Designing a nanobody against a DUF2442 domain-containing protein from the Telluria group

Target sequence: MSGKNGFPPSLGVEVVEIDESGLRLDLGTESLWLSYADFPWFAGQPAELVRAVERSAPEHLYWPALDIDLSLASIRDPSAFPLIAAHP

Starting nanobody, numbered sequentially rather than by an antibody scheme: QVQLVESGGGSVQAGGSLRLSCAASGNIYDFMAFGWFRQGPGKEREGVASIRAFLDKTYYTDSVKGRFTISQDNAKNTIYLQMNSLKPEDTAMYFCAGRYNNFRVGLFTDLYAYWGRGTQVTVSS

Nothing here was measured: every structure and every effect on binding is a model's prediction.

Variant 1. The nanobody received two edits, F to Q at position 54 in CDR2 and F to V at position 103 in CDR3. The parent sequence, at this point the starting design, could not be placed reliably on the target, so neither old residue had known contacts. In this variant, the predicted interaction with the target was weakened. Its placement was uncertain too, leaving no way to tell which lost aromatic ring mattered.

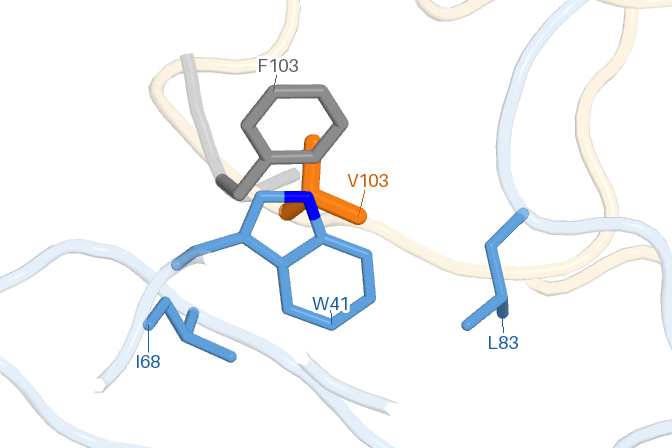
F to V at position 103 is shown near target W41, I68 and L83, with the old side chain in gray, the new one in orange and target residues in blue. Only one of the repeated predictions is pictured each time, with dashes for its possible hydrogen bonds; some don't hold up in repeat predictions, and the text doesn't count them.

Variant 2. The edits were M to T at position 32 in CDR1 and R to H at position 52 in CDR2, where the old contacts were also unknown. The pair was likely detrimental to binding, relative to the parent sequence. No dependable pose emerged. Both side chains became shorter and position 52 lost most of its positive charge, but neither change could be singled out.

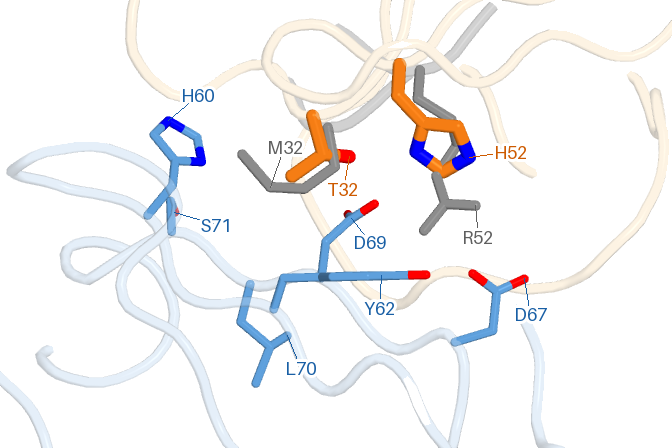
M to T at position 32 and R to H at position 52 are shown with target H60, Y62, D67, D69, L70 and S71.

Variant 3. This variant combined R to K at position 52 with F to L at position 103, neither of which had an established partner. If tested, it was expected to come out behind the parent sequence. Its binding mode remained unresolved. Keeping the charge at one position and the hydrophobicity at the other was apparently not enough.

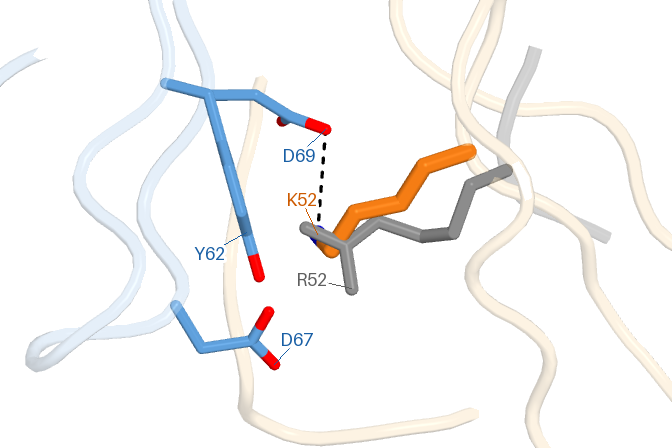
R to K at position 52 is shown with target Y62, D67 and D69.

Variant 4. Here R to Y at position 52 accompanied L to F at position 111 in CDR3, again with no known contacts for the old residues. The modelled interaction with the target became weaker. The added rings brought no reliable placement, so contacts could not explain the decline.

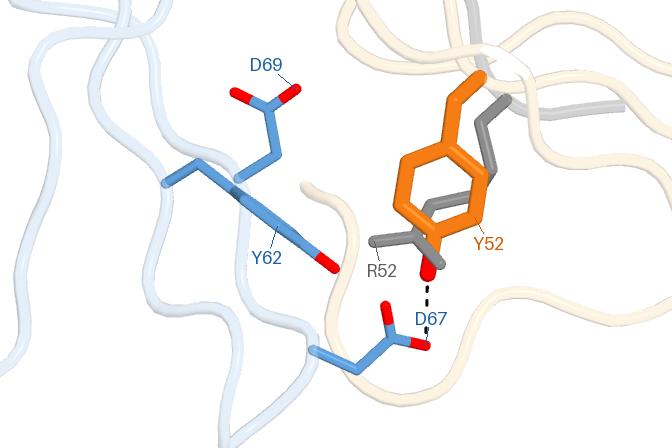
R to Y at position 52 is shown with target Y62, D67 and D69.

Variant 5. The edits were M to Y at position 32 and D to V at position 110 in CDR3. What the old residues touched was unknown. Together the edits were judged likely to harm binding. The pose stayed uncertain, and either the added bulk or the lost acid could have been responsible.

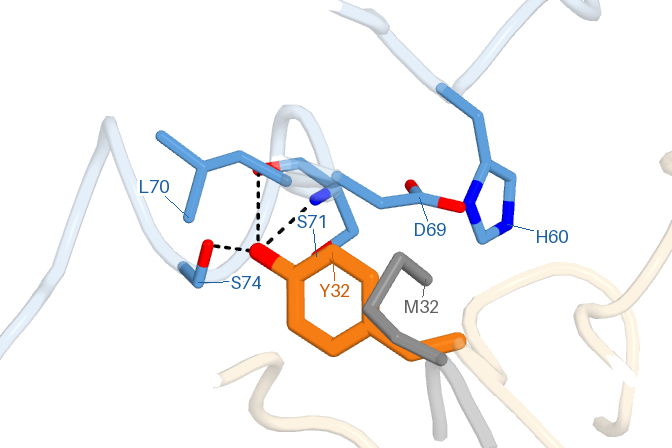
M to Y at position 32 is shown with target H60, D69, L70, S71 and S74.

Variant 6. R to Y at position 52 was now paired with A to D at position 113 in CDR3, neither old residue having a defined partner. In a test, this variant was expected to trail the parent sequence. It also lacked a trustworthy pose. Every variant so far that replaced nanobody R52 had fallen behind, which hinted at a role for the arginine, although each carried a second edit.

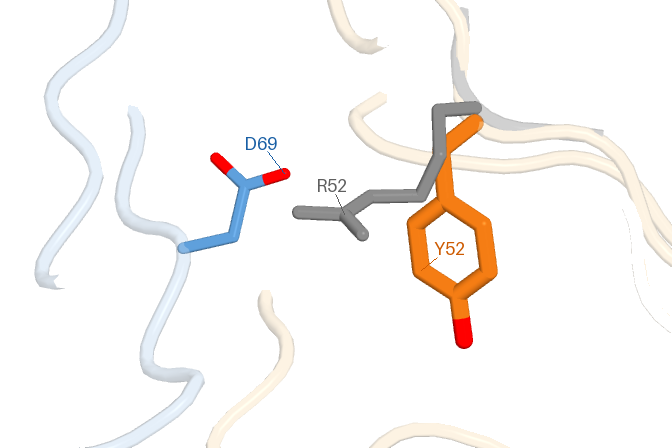
R to Y at position 52 is shown near target D69, with the old binder laid onto the new pose.

Variant 7. The only edit was F to Y at position 103, whose phenylalanine had no assignable contacts. The predicted interaction with the target was preserved at about the same level. The tyrosine could now be placed, lying against target W41 and I68. An aromatic ring plausibly suited these hydrophobic neighbours, but with no overall gain the parent sequence was kept.

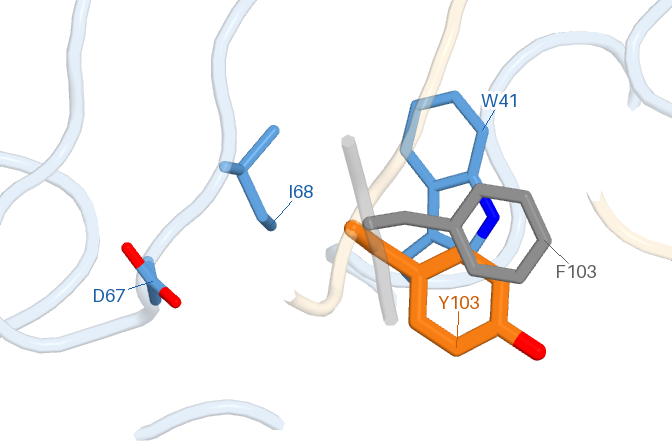
F to Y at position 103 is shown with target W41, D67 and I68.

Variant 8. The edit was D to W at position 110, where the aspartate's partners were unknown. It was likely neutral for binding, relative to the parent sequence. The large ring produced no convincing pose, and the edit was not carried forward.

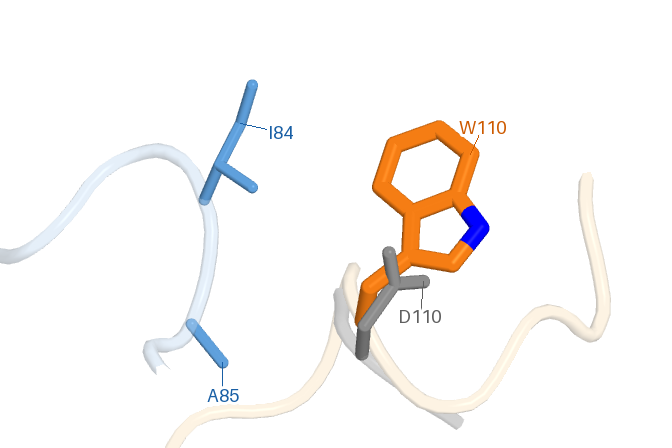
D to W at position 110 is shown with target I84 and A85.

Variant 9. In CDR3, N to A at position 101 was combined with F to Y at position 103. Neither old residue had reliable contacts. If tested, this variant was expected to come out ahead of the parent sequence. Nanobody A101 rested on target W41, while Y103 packed against target W41, I68 and A86 and hydrogen-bonded to the A86 backbone. Since the tyrosine alone had been neutral, the gain appeared to need the alanine, by itself or in concert with the tyrosine. A small nonpolar side chain probably fitted against the tryptophan better than a polar amide. This variant became the parent sequence.

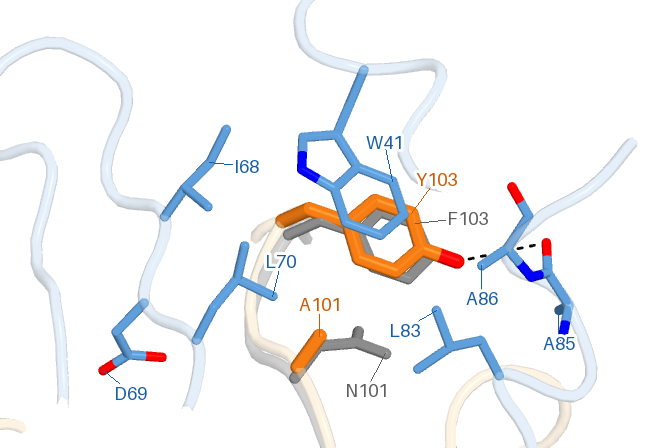
N to A at position 101 and F to Y at position 103 are shown with target W41, I68, D69, L70, L83, A85 and A86.

Variant 10. The edit was N to W at position 102 in CDR3. The asparagine had packed against and hydrogen-bonded to target D69, and the two residues also shared a hydrogen bond between their backbones. In this variant, the predicted interaction with the target was strengthened. Nanobody W102 kept the backbone bond, gave up the other hydrogen bond and lay against target D67. Elsewhere, nanobody D110 gained contact with target H87, and nanobody K57 lost a hydrogen bond to target Y62. The broad ring may have covered enough of the target strand to outweigh the lost polar contacts. This variant became the parent sequence.

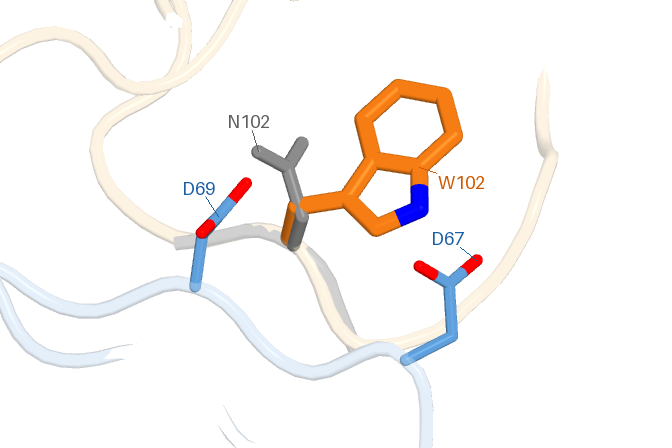
N to W at position 102 is shown with target D67 and D69.

Variant 11. The edits were Y to R at position 59 in CDR2 and Y to N at position 112 in CDR3. Nanobody Y59 had only grazed target D67, and Y112 had made no lasting contact. The pair was likely to be severely detrimental to binding. The variant could no longer be placed with confidence. Such meagre contacts did not explain so large a loss, and one or both rings may instead have supported the shape of the binding loops.

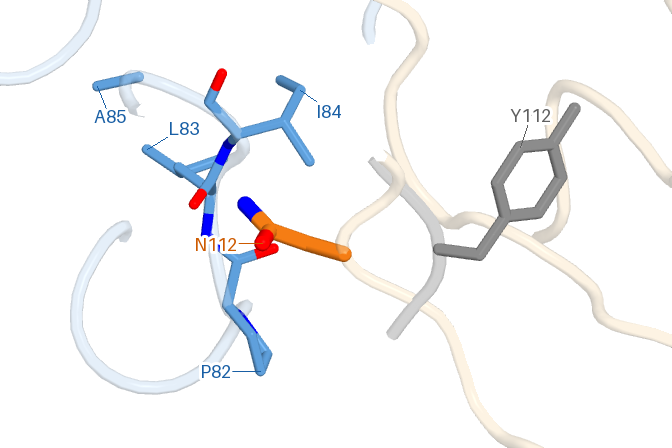
Y to N at position 112 is shown near target P82, L83, I84 and A85, with the variant laid onto the earlier design's pose.

Variant 12. The edit was R to G at position 104 in CDR3, where the arginine had brushed target H87 and P88. In a test, the variant was expected to come out about level with the parent sequence. The glycine made no persistent contact, suggesting that the arginine's light touch had contributed little. The parent sequence stayed unchanged.

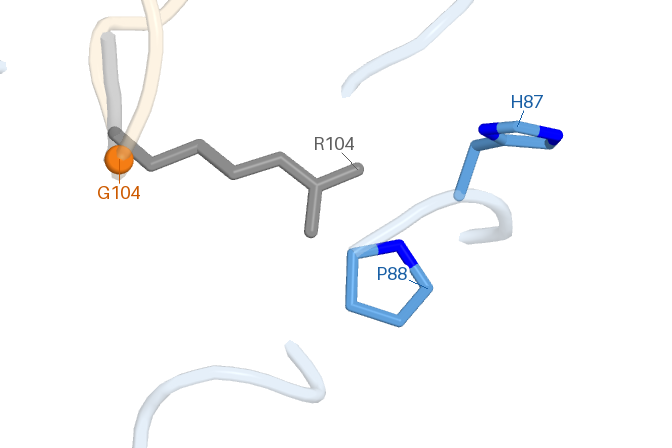
R to G at position 104 is shown with target H87 and P88.

Variant 13. F to T at position 54 was combined with L to E at position 111. Nanobody F54 had packed against target H60, while L111 had no consistent partner. The computed interaction with the target was weakened. The threonine only skimmed target H60 and D69, the glutamate just reached target L83, and nanobody D110 lost contact with target H87. Losing the ring against the histidine was a plausible cause, consistent with variant 1, but so was placing a charge beside a hydrophobic target loop.

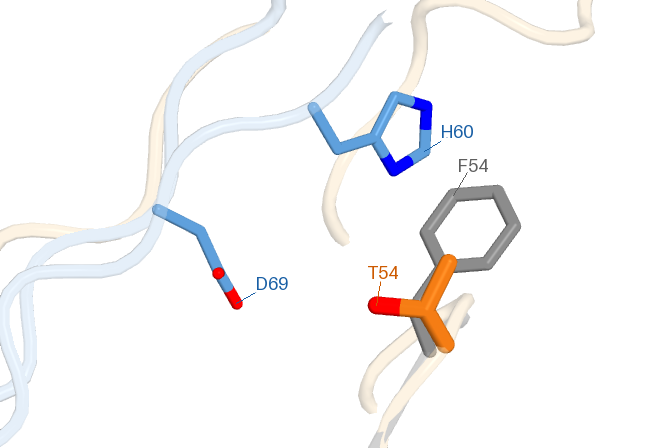
F to T at position 54 is shown with target H60 and D69.

Variant 14. The edits were Y to G at position 100 and W to F at position 102, both in CDR3. Nanobody Y100 had packed against target F81 and P82, and W102 had lain on target D67 while bonding to the D69 backbone. Relative to the parent sequence, the pair was likely very damaging to binding. The glycine made only glancing contact with target S71, S74 and F81. The phenylalanine kept the backbone bond but no longer covered target D67, and nanobody D110 again lost target H87. Reduced aromatic packing was the probable cause, though the two edits could not be weighed separately.

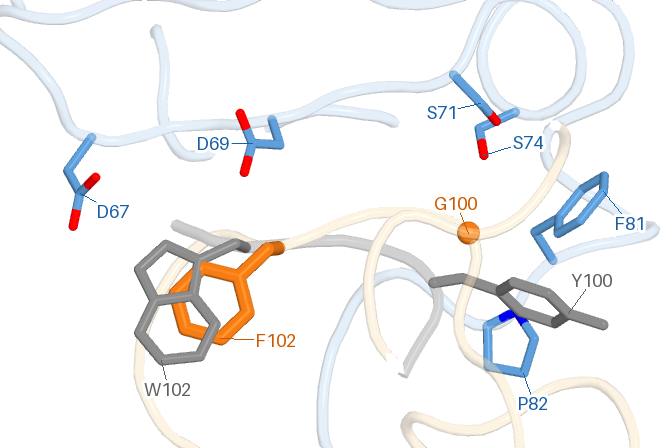
Y to G at position 100 and W to F at position 102 are shown with target D67, D69, S71, S74, F81 and P82.

Variant 15. D to E at position 30 in CDR1 was paired with R to G at position 52. Nanobody D30 had rested on target F81, and R52 had formed salt bridges with target D67 and D69. If tested, the variant was expected to fall far behind the parent sequence. The glutamate hydrogen-bonded to target S71 and packed against A73 and F81, whereas the glycine held no stable contact. Nanobody W102 gained a hydrogen bond to target D67, and nanobody D110 lost target H87. Removing the positive partner of the target's aspartates seemed the likeliest cause, in keeping with the earlier replacements of R52, though it was not isolated.

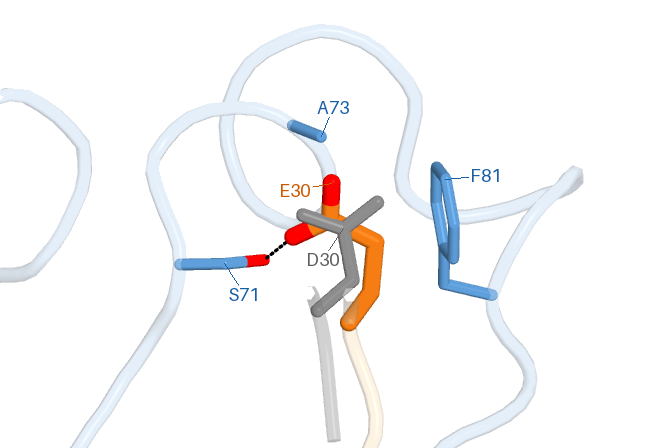
D to E at position 30 is shown with target S71, A73 and F81.

Variant 16. The edit was D to Q at position 30, replacing the aspartate that lay against target F81. The predicted interaction with the target was essentially preserved. The glutamine reached target S71 and A73 as well as F81, so wider contact did not guarantee a gain. This position apparently tolerated a longer, uncharged side chain, which lent some support to blaming position 52 in variant 15. The parent sequence was kept.

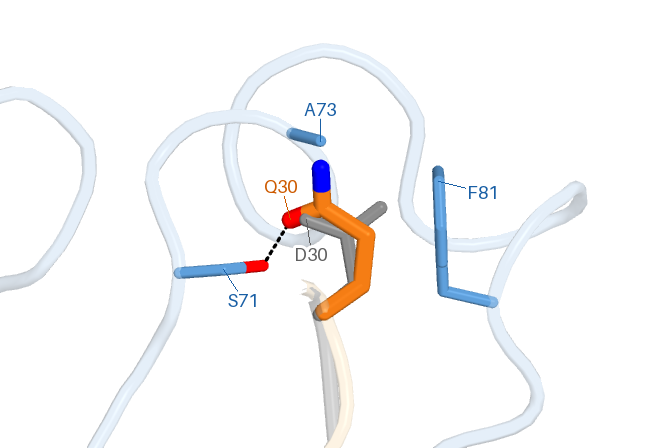
D to Q at position 30 is shown with target S71, A73 and F81.

Variant 17. The edits were L to R at position 55 in CDR2 and Y to F at position 112. Nanobody L55 had packed against target Y62, while Y112 had no regular contact. The pair was likely beneficial for binding, relative to the parent sequence. The arginine kept the packing on target Y62 and added a salt bridge to target D69, while the phenylalanine still had no steady partner. A long side chain with a positive tip plausibly suited a tyrosine beside an acidic patch, although an indirect contribution from position 112 could not be excluded. Both edits were carried forward.

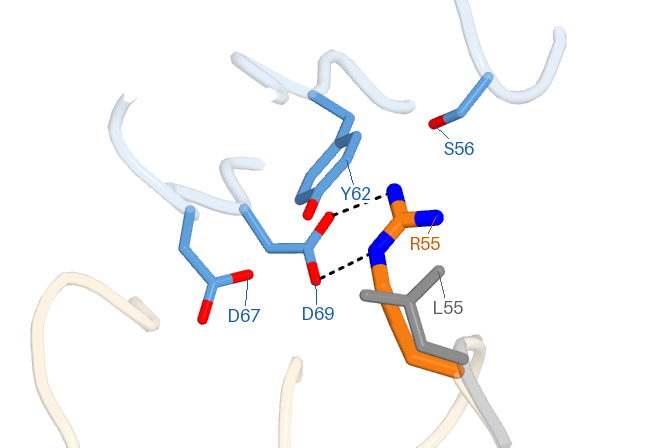
L to R at position 55 is shown with target S56, Y62, D67 and D69.

Variant 17 was the best design overall. It carried L to R at position 55, N to A at position 101, N to W at position 102, F to Y at position 103 and Y to F at position 112. It was predicted to bind far better than the starting nanobody, with moderate confidence in the modelled interface.

Final sequence: QVQLVESGGGSVQAGGSLRLSCAASGNIYDFMAFGWFRQGPGKEREGVASIRAFRDKTYYTDSVKGRFTISQDNAKNTIYLQMNSLKPEDTAMYFCAGRYAWYRVGLFTDLFAYWGRGTQVTVSS

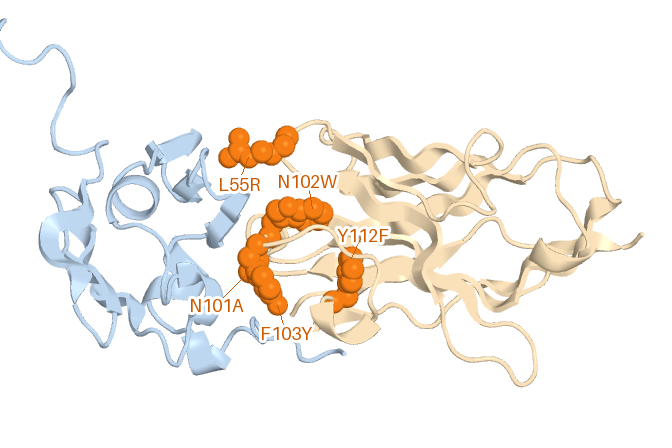
The whole final complex is shown with the target in pale blue, the binder in pale orange and the side chains that differ from the start as orange spheres.

Against the target's acidic strand residues D67 and D69, the predictions favored arginines at nanobody positions 52 and 55, and a tryptophan at position 102 whose backbone bonded to D69. Nearby, nanobody F54 and M32 packed against target H60, with M32 also reaching target D69, L70 and S71. Target W41, in a helix, was best served by a small nonpolar residue at position 101 together with a tyrosine at position 103, which in the final model also bonded to the target A85 backbone. The target loop from F81 to H87 was met by the aromatic ring of nanobody Y100, with further contacts from F108, D110, L111 and A113.

Nanobody positions 30 and 104 each tolerated the single edit tried there. The predictions argued against replacing R52, shrinking the rings at positions 54, 100 and 102, or exchanging the rings at positions 59 and 112 for polar side chains, although all these warnings came from paired edits. Overall, they favored positive charge facing the target's aspartates and close nonpolar packing around its aromatic residues.